The target is an Arm DNA-binding domain-containing protein from Bacteroidales.

Target sequence: MKSTFRILFYVKRDKQKSDGTLPIMCRITIDGQPSRFNTKMSINPKIWDAKTAVAIGKSNEAIEVNALLNEIKTSIHNVYHDLQTKENNVNAERVKNIFLGIDGKNGKIDPLKTEESAPLKLCVQNSQKLSSVSGS

Starting nanobody, numbered sequentially along the chain: QVQLVESGGGLVQPGGSLRLSCAASGFIFRNAVMSWVRQAPGEGFEWVSSIFGSGLKLDGDSAKGRFTTSRDDAKNTLYLQMSNLQPEDTGVYYCATDDNYDDDDDDESWGQGTQVTVSS

Predicted starting complex, target first:
């Protein structure tokens, strides 16, 4: 209850891709200290609502992106809560690195020996090497 | 420097199975998001699945229930186990990697792809 923990998704408007979409970033803030990473997802700027940090509307793009962002959020929450049971001073960079699978530089813990999955999507509907979205 | 070599494609009958592999070198594999992307003839690219170094997996609609993505960080290899293949799964399957999580431009690298053909 005394530690603060927040997750915020936002877009980088200065990094618009060739298909017109914007990359989605994640900011993890623990006790006022942030750590950020590129989710490797992107979104049509017309459907992104910065105030609520979600895609709006009923399009397949909006529904899928919101589901994947929720999966990311859940996974980060699980990392944070797991670390809290093991350590007293969990910081945002440590949570980020464990979530991403990046080795701990100072040897405090291994990135969890996570042989189990937790999900994240690269957004490829906007690949512009060849034009199109494929139907399934 | 970055090298991704896909293998395991081929001709299979509908309902069949294939296992694709992607051998990776030239970067720290466990730090990268690894992805499968496919392209049907005359179509654009379709994201199939991604997996983070933590083991975090995301599946696209086309993969759910039929495809399983995995990685072996000791062997620097990404896998896609495909089952119940259908003609619409025909295409070139590419392995892709990205280890740049900063807010700079994306720096994706792609392999040359492996052909999967599902035909009776």

All structures here are models, and every effect on binding is predicted from them rather than measured.

## Round 1: position 101

In the binder's CDR3, Tyr101 lies against target Leu100 and Ile102, and its backbone hydrogen-bonds to that of target Asn38. What does Tyr101→Arg do?

Result: It is predicted to weaken binding greatly, and the starting design remains the current lead. No reliable pose emerges. A flexible, charged side chain is probably a poor substitute for a ring beside these hydrophobic residues.

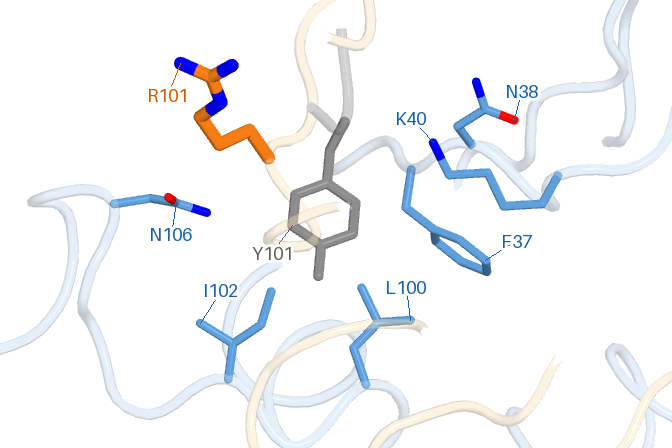
Tyr101→Arg near target Asn38, Lys40, Leu100 and Ile102, with the old side chain gray, the new one orange and target residues blue. Dashes in these pictures mark polar contacts in a single prediction; the text goes by what most predictions agree on, which may be fewer bonds.

## Round 2: positions 56 and 57

In CDR2, Leu56 rests on target Phe99, while Lys57 only grazes target Glu71. How do Leu56→Tyr and Lys57→Thr fare together?

Result: The pair comes out far behind in the prediction. The model cannot place the binder with confidence, so no contacts show which substitution is responsible.

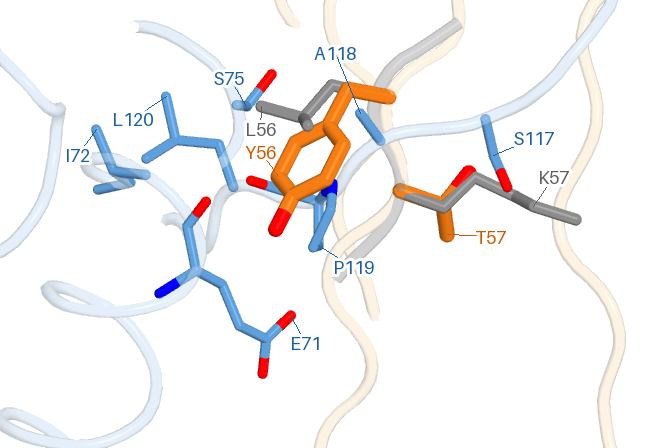
Leu56→Tyr and Lys57→Thr, overlaid on the earlier pose, near target Glu71, Ile72 and Ser75.

## Round 3: positions 54 and 56

Binder Ser54 touches target Phe99 and hydrogen-bonds to its backbone, and Leu56 leans on the same residue. What follows from Ser54→Gly with Leu56→Tyr?

Result: Predicted binding is much weaker, again without a dependable pose. Glycine removes a hydrogen-bonding hydroxyl, but tyrosine at 56 is common to this round and the previous one, so it too is a suspect.

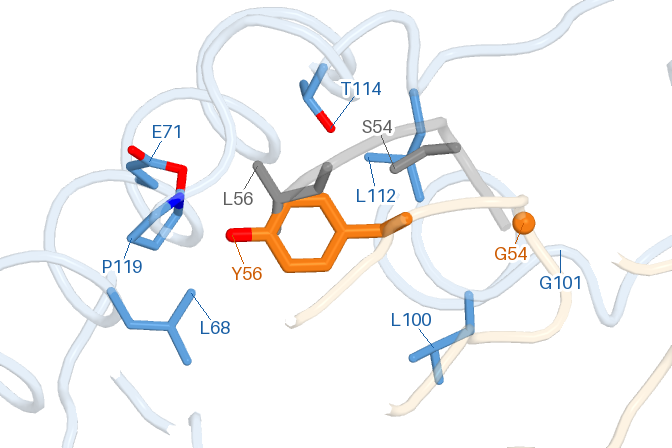
Ser54→Gly and Leu56→Tyr with target Leu68, Glu71, Leu100 and Gly101.

## Round 4: positions 101 and 108

Binder Tyr101 contacts target Asn38, Leu100 and Ile102, while Glu108, also in CDR3, just brushes target Leu122. What happens with Tyr101→Phe and Glu108→Trp?

Result: This variant is predicted to bind more tightly and becomes the current lead. Phe101 keeps the backbone bond to Asn38 and lies against target Lys40 and Leu100, while Trp108 meets target Lys40 and Leu120. Both rings may benefit from covering the hydrocarbon stem of Lys40, though their contributions cannot be separated.

The pose also moves. Binder Leu58 reaches target Ile72, Asp61 gains a backbone hydrogen bond with target Glu64, and Asp102 pairs with target Lys96. Binder Asp103 loses target Lys12 and Met25.

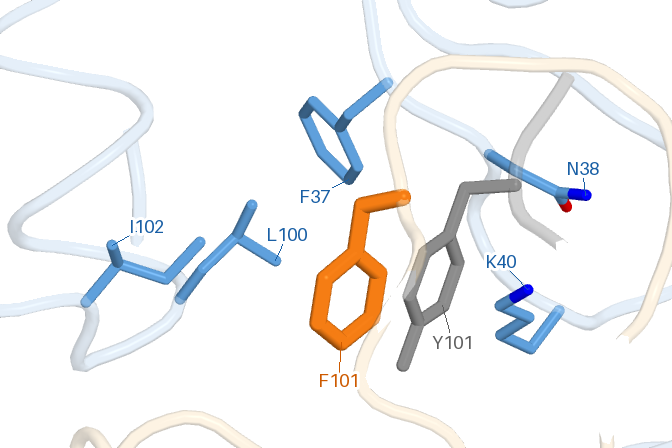
Tyr101→Phe among target Phe37, Asn38, Lys40, Leu100 and Ile102.

## Round 5: positions 96 and 103

At the base of CDR3, Ala96 hardly touches target Leu120. Further along, Asp103 now has a backbone hydrogen bond with target Asn38. What is the effect of Ala96→His and Asp103→Asn?

Result: The combination is predicted to be strongly deleterious. Neither new residue holds a steady target contact, and in the altered pose binder Asp107 leaves target Lys113. The bulky histidine may disturb how the loop sits, but it is not tested alone.

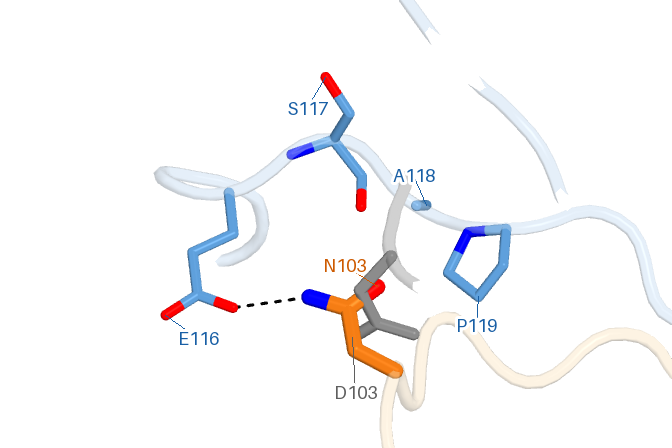
Asp103→Asn with target Glu116, Ser117, Ala118 and Pro119.

## Round 6: positions 102 and 103

Binder Asp102 forms a salt bridge with target Lys96, and Asp103 has its backbone bond with target Asn38. How does the design respond to Asp102→Glu and Asp103→Arg?

Result: The change is predicted to be neutral, and the current lead stays. Glu102 keeps the salt bridge and Arg103 the backbone bond, although the pose moves and binder Asp107 loses target Lys113. Position 103 may tolerate a charge reversal because its contact runs through the backbone.

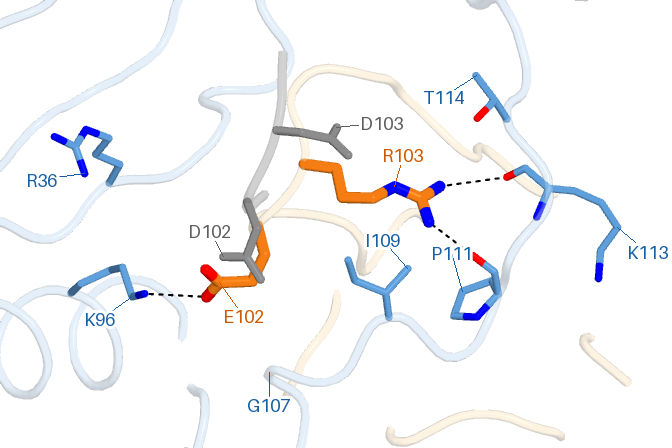
Asp102→Glu and Asp103→Arg with target Arg36, Lys96 and Lys113.

## Round 7: positions 104 and 107

Binder Asp104 lies against target Lys12 and Lys15, forming a salt bridge with Lys12 but also sitting near the like charge of target Asp14. Binder Asp107 rests on target Lys113. What comes of Asp104→Ser and Asp107→Asn?

Result: The pair comes out ahead in the prediction and is carried into the current lead. Ser104 still touches both lysines, adds target Pro23 and gains a backbone hydrogen bond with target Asn38. Asn107 only skims target Lys40 and Lys121.

As the pose adjusts, binder Asp105 gains backbone bonds with Asn38 and Lys40, while Asp102 loses target Lys96. Less negative charge may ease repulsion from Asp14 and within this very acidic loop, though neither substitution is isolated.

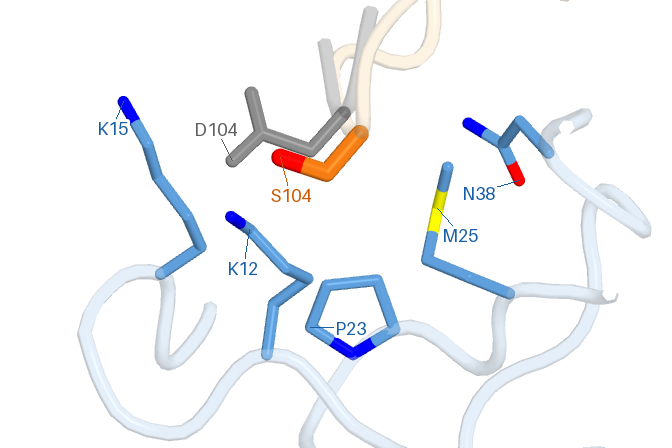
Asp104→Ser, with the old binder overlaid on the new pose, near target Lys12, Lys15, Pro23 and Asn38.

## Round 8: position 98

Asp98 in CDR3 sits against target Lys40 and forms a salt bridge with it. What does Asp98→Pro do?

Result: Binding is predicted to weaken sharply. Pro98 still touches Lys40 but cannot pair with its charge. The pose shifts, with binder Ser104 leaving target Lys12 and Pro23, and binder Asp103 trading its bond with target Asn38 for a salt bridge to Lys12. Both the lost charge and proline's rigid backbone probably contribute.

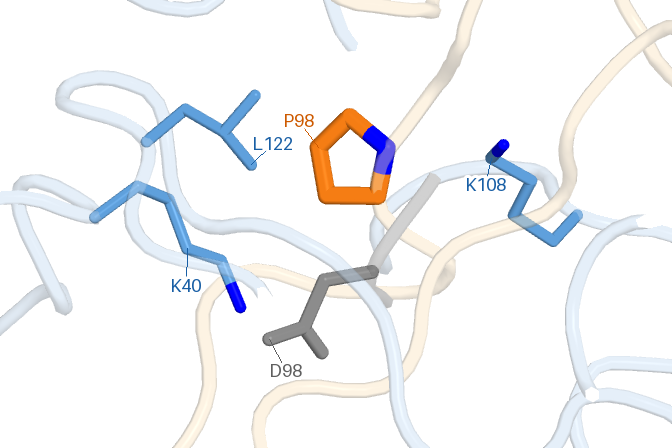
Asp98→Pro with target Lys40, Lys108 and Leu122.

## Round 9: positions 53 and 98

Gly53 in CDR2 bonds backbone to backbone with target Leu100, and binder Asp98 pairs with target Lys40. How do Gly53→Asn and Asp98→Gln fare?

Result: They fall far behind in the prediction, with no trustworthy pose. Glutamine cannot form the salt bridge, and a side chain at 53 may hinder the close approach of the backbones. Either could account for the loss.

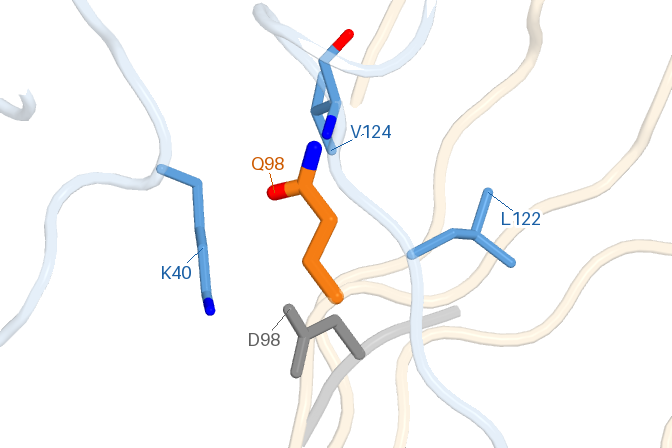
Asp98→Gln, overlaid on the earlier pose, near target Lys40, Leu122 and Val124.

## Round 10: positions 101 and 108

Binder Phe101 contacts target Asn38, Lys40 and Leu100, and Trp108 now lies against target Lys40 and Leu122. What happens with Phe101→Gly and Trp108→Ile?

Result: The variant is predicted to bind far more weakly, and the model settles on no convincing pose. Removing both rings probably strips away nonpolar surface around Lys40, and glycine may also loosen the loop.

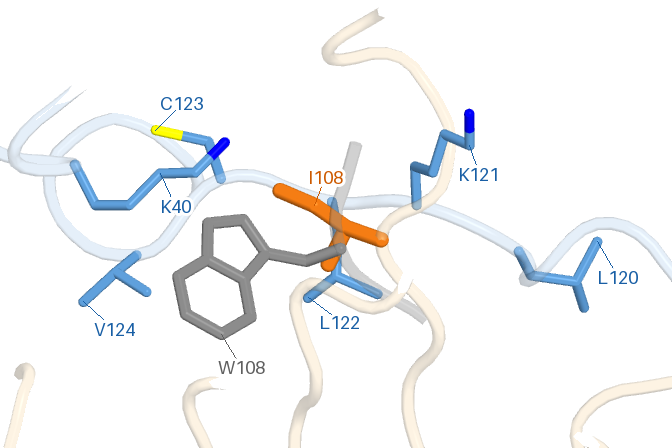
Trp108→Ile, overlaid on the earlier pose, near target Lys40, Leu120 and Leu122.

## Round 11: position 56

Binder Leu56 now touches target Ile72, Ser75 and Phe99. What is the effect of Leu56→Phe?

Result: The substitution is predicted to strengthen binding and joins the current lead. Phe56 keeps those neighbors and adds target Glu71. With a shift in pose, binder Asp61 settles against target Glu64 and Asp102 forms a salt bridge with target Lys108.

The broader ring likely covers this helical patch more fully. Ring size alone therefore seems unlikely to explain the tyrosine results, which could reflect the hydroxyl, the accompanying substitutions or the earlier pose.

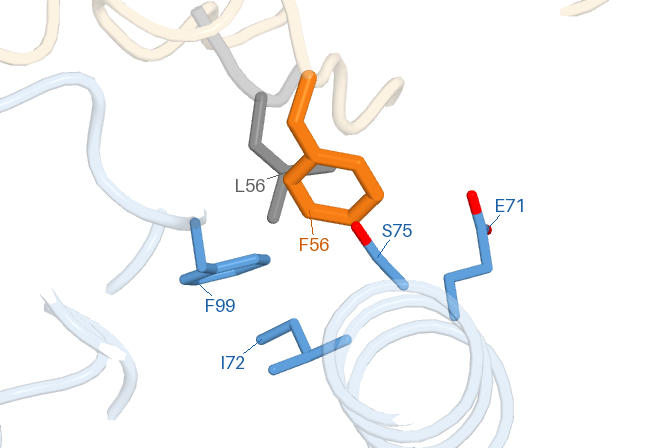
Leu56→Phe against target Glu71, Ile72, Ser75 and Phe99.

## Round 12: positions 52 and 53

Binder Phe52 rests on target Leu100, the residue whose backbone bonds with Gly53. What follows from Phe52→Leu and Gly53→Lys?

Result: The prediction puts this pair far behind, and the binder has no reliable placement. A long side chain at 53 may obstruct the backbone pairing, while leucine offers Leu100 less surface.

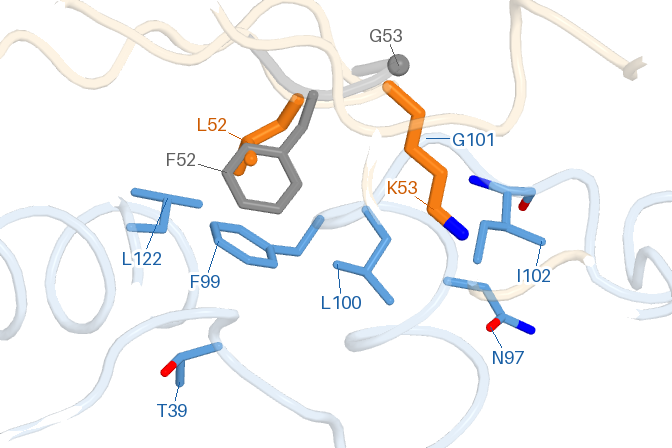
Phe52→Leu and Gly53→Lys, overlaid on the earlier pose, near target Phe99, Leu100 and Gly101.

## Round 13: positions 52 and 107

Binder Phe52 lies on target Leu100, and Asn107 makes only glancing contact with target Lys40. How do Phe52→Leu and Asn107→Glu fare?

Result: Together they are predicted to weaken binding. Leu52 touches target Phe99 and Leu100, and binder Ser54 also meets Phe99, but Glu107 forms no salt bridge with Lys40. The shifted pose separates binder Asp61 from target Glu64 and binder Asp102 from target Lys108.

Either the lost ring or the added charge could be responsible. The drop is smaller than in round 12, which suggests that Lys53 contributed there.

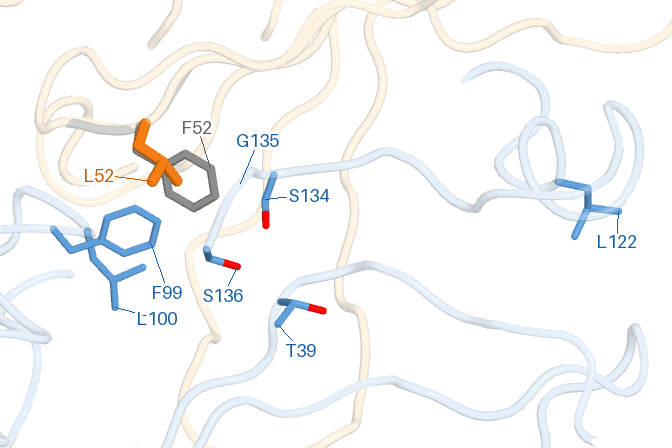
Phe52→Leu with target Thr39, Phe99 and Leu100.

## Round 14: positions 53 and 54

Binder Gly53 and Ser54 hydrogen-bond to the backbones of target Leu100 and Phe99, respectively. What do Gly53→Ala and Ser54→Asn do?

Result: The predicted effect is strongly deleterious. Asn54 preserves the bond to Phe99, but Ala53 loses the one to Leu100 and touches target Gly101 instead. The pose moves, bringing binder Trp110 onto target Pro119. Even a methyl group may be too much at 53, although Asn54 could share the blame.

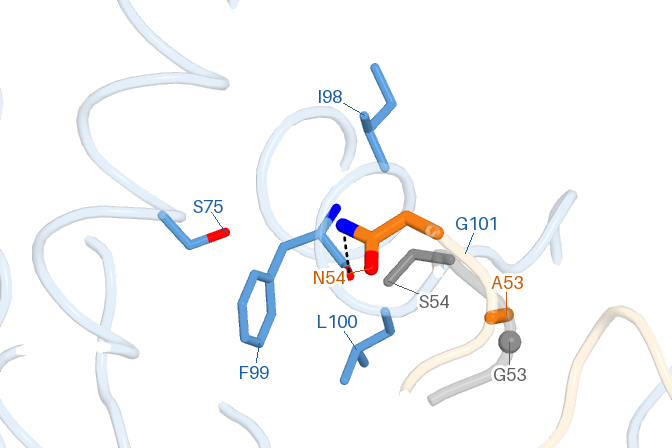
Gly53→Ala and Ser54→Asn beside target Phe99, Leu100 and Gly101.

## Round 15: positions 31 and 103

Asn31 in CDR1 touches target Gly107 and hydrogen-bonds to its backbone, while binder Asp103 has a backbone bond with target Asn38. What comes of Asn31→Arg and Asp103→Glu?

Result: This design is predicted to bind more weakly. Arg31 moves to target Ile102, touching it and bonding to its backbone, and Glu103 keeps the Asn38 bond. Binder Asp102 switches from target Lys108 to Lys96, and Trp110 meets target Asn126. Binder Asp105 loses its backbone bonds with target Asn38 and Lys40, which may be the costly part of the rearrangement.

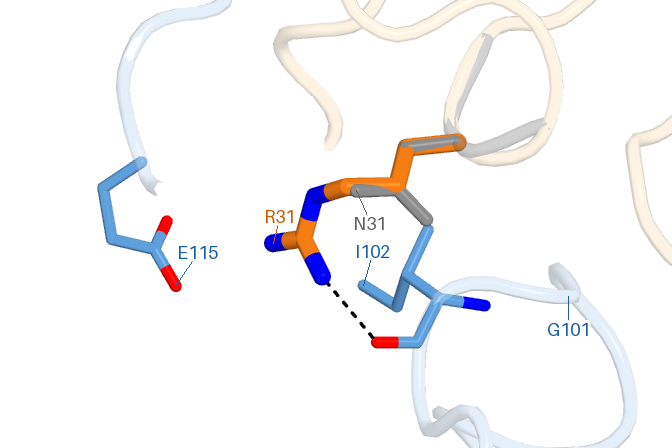
Asn31→Arg, with the old binder overlaid on the new pose, near target Gly101, Ile102 and Glu115.

## Round 16: position 106

Asp106 in CDR3 forms salt bridges with target Lys17 and Lys40 and a hydrogen bond with target Asn38. What does Asp106→Thr do?

Result: It comes out behind in the prediction. Thr106 barely reaches Lys17, and as the pose changes, binder Asp105 loses its bond with Lys40 and Asp102 its bridge to target Lys108. A neutral hydroxyl apparently cannot replace a carboxylate between these lysines.

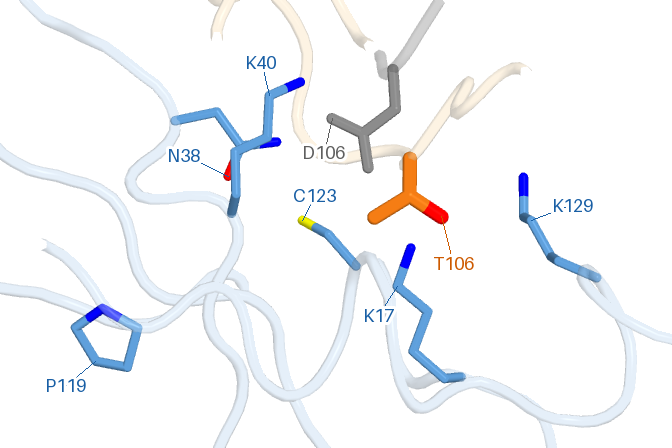
Asp106→Thr near target Lys17, Asn38 and Lys40.

## Round 17: positions 30 and 106

Arg30 in CDR1 only grazes target Gly101, while binder Asp106 engages target Lys17, Asn38 and Lys40. What happens with Arg30→Leu and Asp106→Tyr?

Result: Predicted binding is much weaker. Leu30 stays peripheral, brushing target Gly101 and Asn106. Tyr106 lies against target Lys17 and Pro23 and bonds to the backbone of target Met41.

In the new pose, binder Val37 reaches target Leu130, but Ser104 loses its bond with Asn38 and Asp61 no longer rests on target Glu64. The missing salt bridges are a likely cause, as in round 16, though Leu30 may add to the loss.

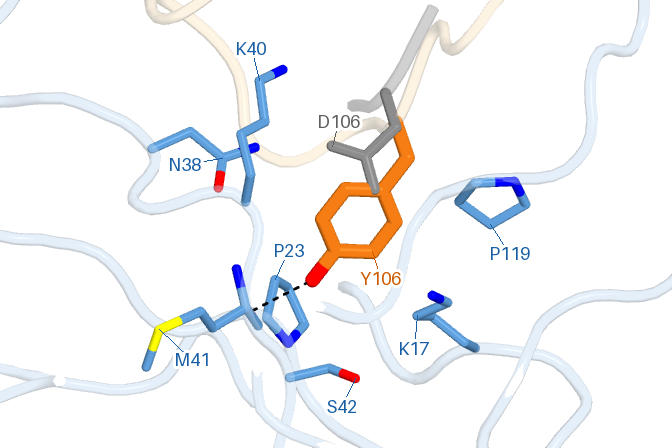
Asp106→Tyr among target Lys17, Pro23, Asn38, Lys40 and Met41.

## Round 18: position 96

Binder Ala96 has no steady contact with the target in the current lead. What is the effect of Ala96→Val?

Result: The substitution is predicted to be neutral and is not kept. Val96 also stays clear of the target, and binder Asp61 stops resting on target Glu64. A modest increase in size seems to be tolerated here.

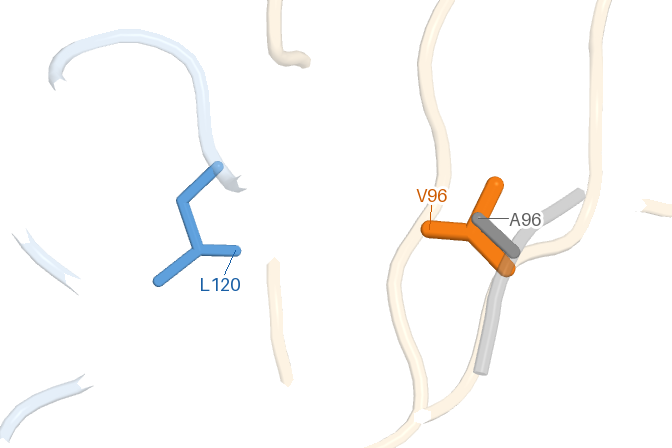
Ala96→Val with target Leu120.

## The final design

The best design is the lead from round 11, which comes out far ahead of the start in the prediction and has a confidently modelled interface. It carries Leu56→Phe, Tyr101→Phe, Asp104→Ser, Asp107→Asn and Glu108→Trp.

Final sequence: QVQLVESGGGLVQPGGSLRLSCAASGFIFRNAVMSWVRQAPGEGFEWVSSIFGSGFKLDGDSAKGRFTTSRDDAKNTLYLQMSNLQPEDTGVYYCATDDNFDDSDDNWSWGQGTQVTVSS

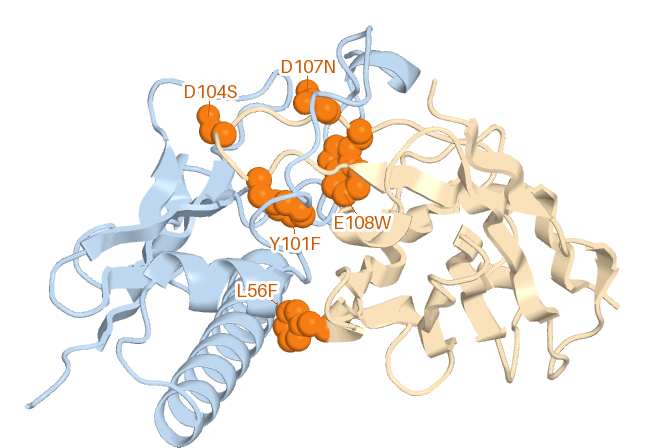
The final complex, with the target pale blue, the binder pale orange and side chains that differ from the start shown as orange spheres.

## What this target wants from a binder

Around target Asn38 and Lys40, the predictions favor a CDR3 that combines backbone hydrogen bonds with well-placed acids. Binder Asp98 pairs with Lys40, and Asp106 with both Lys40 and target Lys17. Aromatic side chains at binder 101 and 108 cover Lys40, with Phe101 also reaching target Leu100. Acid is not needed throughout the loop, since a small polar serine at 104 and a neutral asparagine at 107 are favored together.

On the patch formed by target Leu68, Ile72, Phe99 and Leu100, the predictions favor hydrophobic CDR2 side chains: Phe52, Phe56 and Leu58. Between them, Gly53 and Ser54 hydrogen-bond to the target backbone.

The changes to avoid are removing the charge at binder 98 or 106 and replacing the ring at 101 with arginine. Every variant with a side chain at 53, leucine at 52 or tyrosine at 56 also falls behind in the prediction, although each carries a second substitution that leaves the cause less certain.